User: A lysine on one of the target's helices offers a positive charge to an antibody Fv. The target is an MftR C-terminal domain-containing protein from Sinosporangium siamense, possibly just one domain of it.

Target sequence: MVGLLLVLGRDRFPPLIEALAAQPPGAPTTVLHGAFREAFAALSAKEIAAGHEREVFAATVPELLVANLRRSPDLIGEVCAIVADRAGCAEDDPRIRNAVGAVLGVVAMVWAQWARNSRLDGPAEIDKALAHLESGLSL

Starting Fv: VH: QVQLVQSGAEVKKPGSSVKVSCKASGGSFSSLWIGWVRQAPGQGLEWMGVIYPYFGTTDYPQRFQGRVTITADESTATAYMELRSLRSDDTAVYYCARISYDYPPGTGFDYWGQGTLVTVSS VL: DIQMTQSPSSLSASVGDRVTITCRASDMDDDDLNWYQHKPGEAPKLLIYSASNLQTGVPSRFSGSGSGTDFTLTINNLQPEDFATYYCQQDDNNLYSFGGGTKVEIK

How do they meet?

Reply: That lysine, K46, forms a salt bridge with L:D32. Nearby, H:W33 covers S44 and A45, while CDR-H2 reaches from R37 across to D121 and D127. H: and L: mark the binder's heavy and light chains, target residues have no prefix, and numbering is sequential along each chain. All structures and outcomes here are computed, and no binder has been made or assayed.

User: What happens with H:S30K, H:S31N, H:Y54M and H:T107E?

Reply: Predicted affinity decreases sharply, and the variant has no reliable docking position. H:Y54 in CDR-H2 lies against A124 and K128 and hydrogen-bonds to D127. Methionine cannot supply that hydroxyl, a plausible cost, though any of the four edits could contribute.

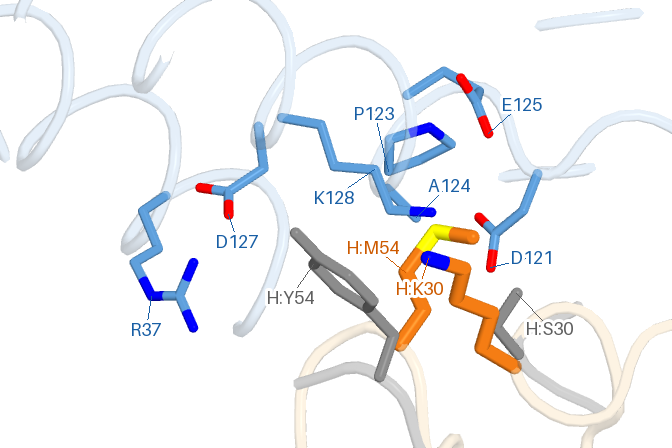
H:Y54M and H:S30K overlaid on the earlier pose near D121, D127 and K128, with old side chains gray, new ones orange and target residues blue. Throughout, dashed lines are the polar contacts of just the one model drawn; the text goes by what most predictions agree on, which may be fewer bonds.

User: And H:Y101F, H:T107R and L:D32Y?

Reply: They bring a large decrease in predicted affinity and leave the placement uncertain. H:T107 in CDR-H3 and L:D32 in CDR-L1 both touch K46. Adding a positive charge there while removing a negative one probably disfavors the lysine.

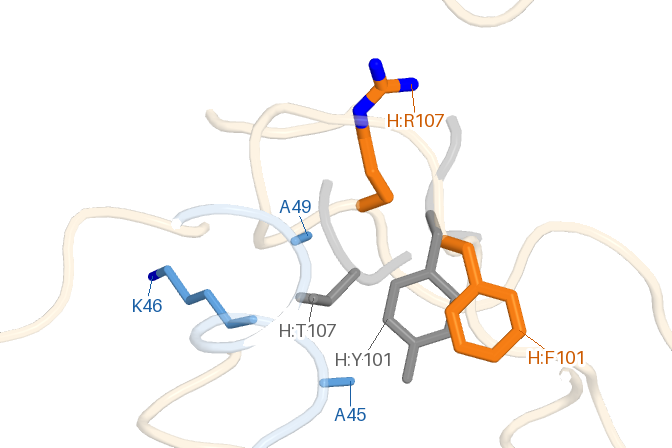
H:Y101F and H:T107R overlaid on the earlier pose beside A45, K46 and A49.

User: What about H:F55Y, H:P105T and L:D32Y?

Reply: Again predicted affinity decreases steeply, with no dependable model of the complex. Together the edits remove the aspartate that pairs with K46, replace a rigid proline against A49, and add a hydroxyl to the ring nestled among R37, F40, A41 and P123. Their effects cannot be separated.

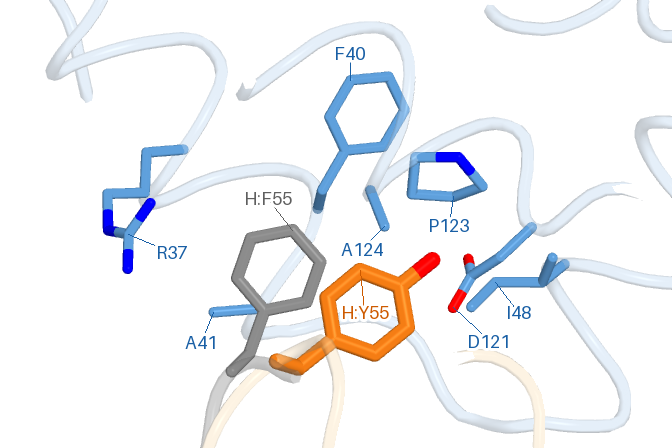
H:F55Y overlaid on the earlier pose among R37, F40, A41 and P123.

User: How do H:D102E, L:D31E, L:D32F and L:N93H fare?

Reply: Predicted affinity decreases greatly. Three of the original residues only graze the target, so losing L:D32's salt bridge to K46 is the likeliest cause. The new contacts are too uncertain to confirm it, and the starting Fv remains the working design.

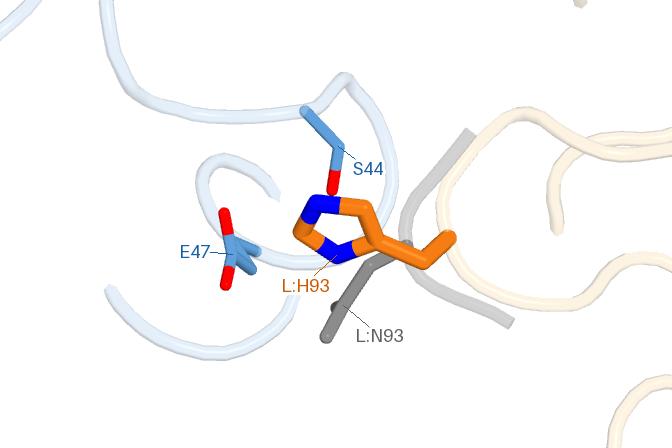
L:N93H beside S44 and E47.

User: What does H:I99L do in CDR-H3?

Reply: Predicted affinity increases, and this becomes the working design. Isoleucine only brushes A45, whereas leucine, branching farther from the backbone, rests against it. L:D30 also gains a salt bridge to K46, while L:N94 loses its hydrogen bond to A45's backbone. The benefit may therefore come from a wider resettling of the loops.

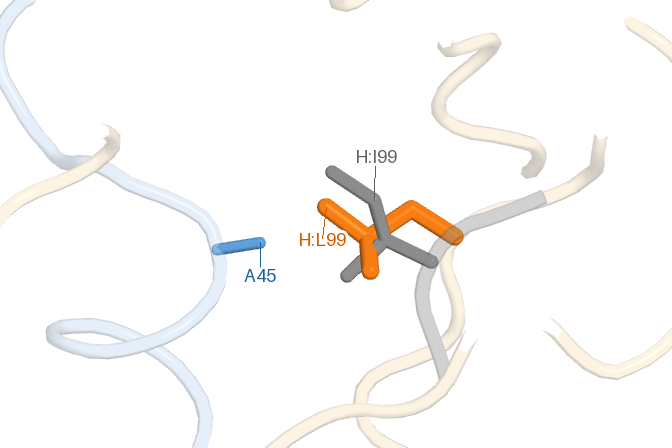
H:I99L beside A45.

User: And H:F29S in CDR-H1?

Reply: A large decrease in predicted affinity follows, with no settled binding position. H:F29 has no lasting contact with the target, so the contacts do not explain this. Phenylalanine here often supports the loop from inside, and this design may depend on that support.

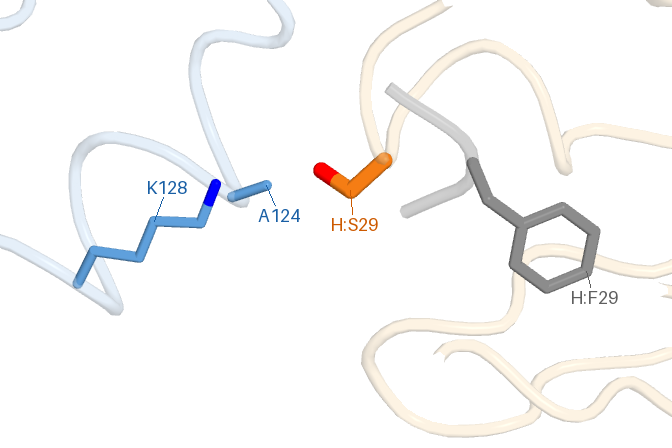
H:F29S overlaid on the earlier pose near A124 and K128.

User: What comes of H:Y52H, H:F55T, L:D30F and L:Y96R?

Reply: Predicted affinity decreases heavily, and the docking becomes unreliable. Histidine may be too short to keep H:Y52's hydrogen bond to D121, threonine fills less space than H:F55, and L:D30F removes a partner of K46. No single edit can be blamed.

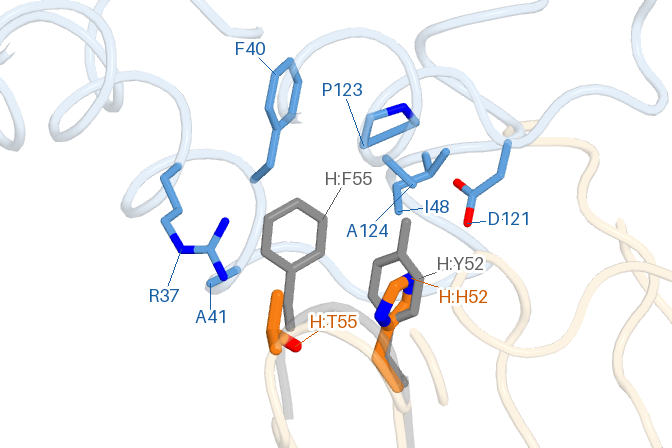
H:F55T and H:Y52H overlaid on the earlier pose near F40, I48, D121 and P123.

User: What about H:F55Y alone?

Reply: That is enough for a large decrease in predicted affinity, and the variant cannot be placed with confidence. The phenylalanine touches R37, F40, A41, P123, A124 and D127. Since tyrosine adds only a hydroxyl, I infer a snug, largely nonpolar pocket that needs a ring without a polar tip.

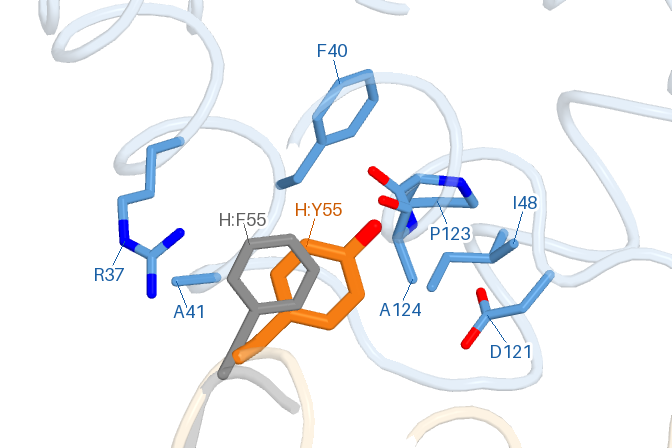
H:F55Y overlaid on the earlier pose among R37, F40, A41, P123 and A124.

User: And H:F55D, H:P105G, H:T107D and L:Y96L?

Reply: Here predicted affinity decreases markedly, with no trustworthy complex. Aspartate would bring a charge into that same pocket, close to the target's own D127. Glycine may also loosen CDR-H3 where H:P105 now meets E53, though neither effect is isolated.

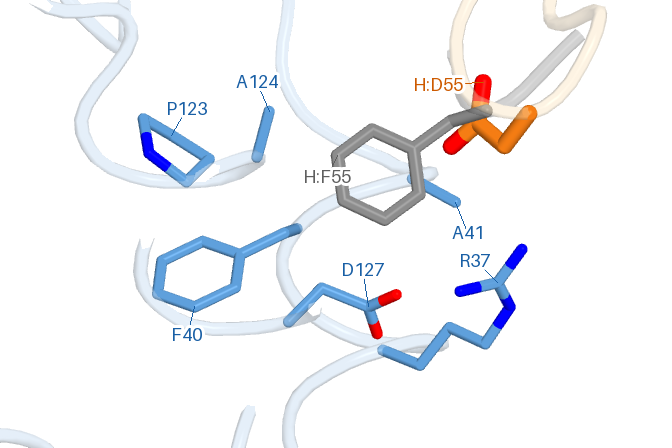
H:F55D overlaid on the earlier pose near R37, F40, P123 and D127.

User: Where do H:Y54I, H:T107F, L:D91Q and L:N94V lead?

Reply: To a steep decrease in predicted affinity, and an unresolved binding position. Isoleucine cannot reproduce H:Y54's hydrogen bond to D127. H:T107 and L:D91 both adjoin K46, so their larger replacements may also crowd it.

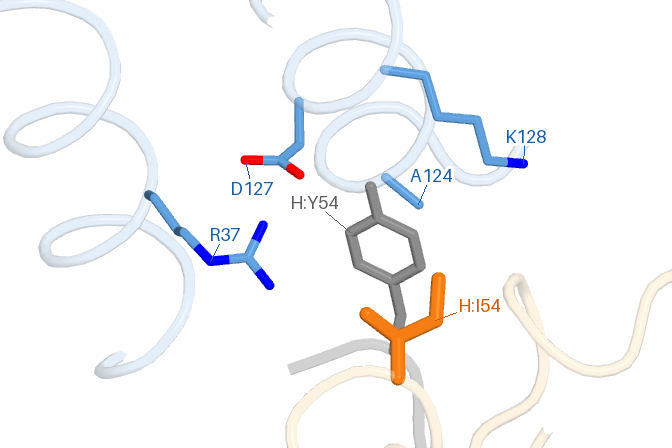
H:Y54I overlaid on the earlier pose near A124, D127 and K128.

User: What happens with H:F29S, H:S30V, H:P53I and H:L99I?

Reply: Predicted affinity increases, giving a new working design. H:S29 makes a backbone-to-backbone hydrogen bond with D121, and H:V30 skims R119 and D121. Neither H:I53 nor the restored H:I99 touches the target steadily. L:N94 regains its bond to A45, while H:T57 and H:Y101 lose hydrogen bonds to A41 and D121.

H:F29S is costly alone, so its effect depends on its companions. Perhaps they let CDR-H1 adopt a shape that presents its backbone to the target.

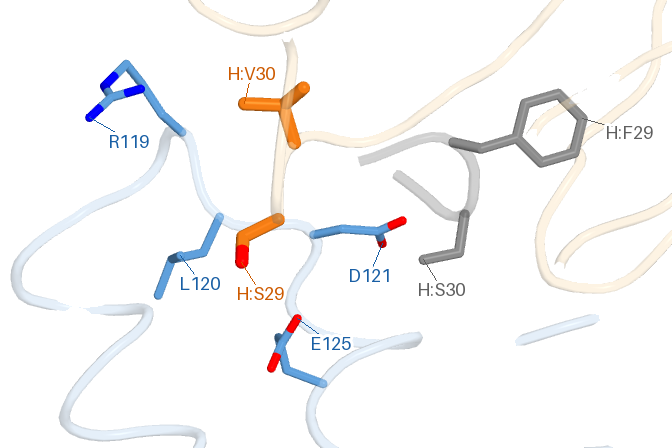
H:S30V and H:F29S near R119, L120 and D121, with the old binder overlaid on the new pose.

User: How about H:W33F, H:Y54L, H:Y101L and L:N93S?

Reply: Predicted affinity decreases substantially, and the new contacts are uncertain. Three aromatic side chains shrink: H:W33 over S44 and A45, H:Y54 at D127, and H:Y101 along A45, I48 and A49. Small target residues probably need broad rings to cover them.

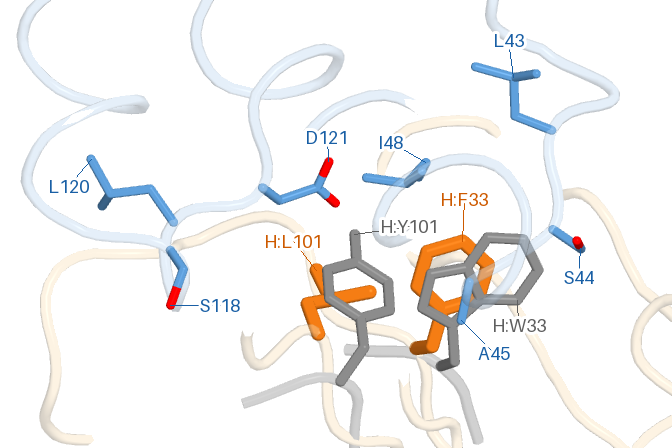
H:Y101L and H:W33F near S44, A45, I48 and D121.

User: And H:W33Y, H:Y52V, H:T57M and L:N93Q?

Reply: The decrease in predicted affinity is large, with no convincing docked arrangement. Valine cannot make H:Y52's hydrogen bond to D121, tyrosine covers less surface than H:W33, and methionine adds bulk beside A41. Any of these might matter.

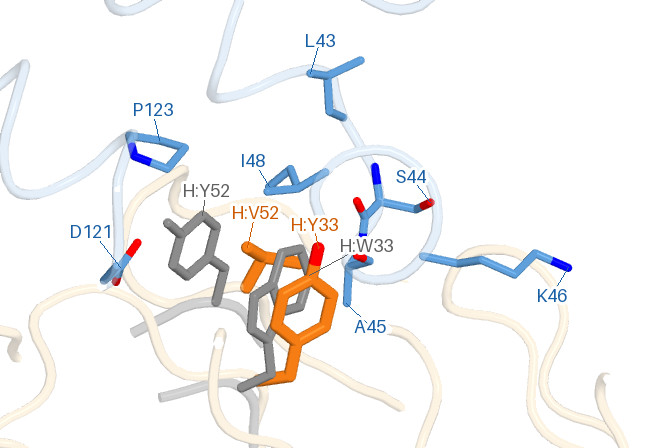
H:W33Y and H:Y52V overlaid on the earlier pose near S44, A45, I48 and D121.

User: What do H:S31A, H:F109L and L:D91S do?

Reply: Predicted affinity increases, and all three join the working design. In CDR-L3, L:S91 hydrogen-bonds through its backbone to K46, which the aspartate only grazes in the preceding design. L:N93 gains a hydrogen bond to S44, while H:Y101 leaves A45. H:A31 keeps the contact with D121, and position H:109 still makes no steady contact. A smaller residue at L:91 may let its loop settle closer, but the credit belongs to the set.

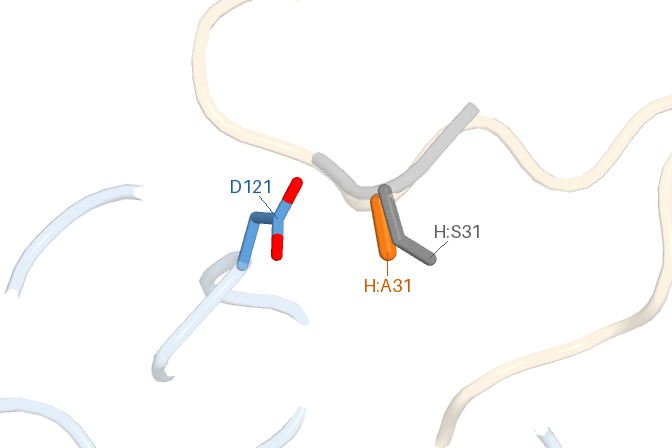
H:S31A beside D121.

User: Which design is best overall?

Reply: This last one, whose modelled interface is confident and whose predicted affinity is far above the start's. It carries H:F29S, H:S30V, H:S31A, H:P53I, H:F109L and L:D91S.

Final Fv: VH: QVQLVQSGAEVKKPGSSVKVSCKASGGSSVALWIGWVRQAPGQGLEWMGVIYIYFGTTDYPQRFQGRVTITADESTATAYMELRSLRSDDTAVYYCARISYDYPPGTGLDYWGQGTLVTVSS VL: DIQMTQSPSSLSASVGDRVTITCRASDMDDDDLNWYQHKPGEAPKLLIYSASNLQTGVPSRFSGSGSGTDFTLTINNLQPEDFATYYCQQSDNNLYSFGGGTKVEIK

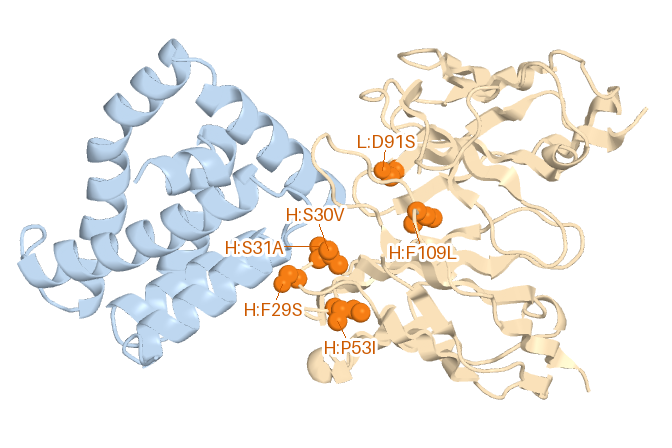
The whole final complex, with the target pale blue, the binder pale orange and side chains that differ from the start as orange spheres.

User: So what does this target want from a binder?

Reply: The predictions favor phenylalanine at H:55, against R37 and P123, where even an added hydroxyl is costly. They also favor an acidic CDR-L1 around K46: L:D29 and L:D30 form the final salt bridges, with L:D32 alongside and a backbone hydrogen bond from L:S91. Small CDR-H1 residues suit D121, provided the accompanying edits come too.

Evidence from combined edits supports keeping the hydrogen-bonding tyrosines H:Y52 and H:Y54 for D121 and D127, broad rings at H:W33 and H:Y101, and the compact H:T107 beside K46. The predictions argue against polar replacements at H:55, aromatics in place of the aspartates near K46, smaller side chains at the aromatic contacts, and H:F29S on its own.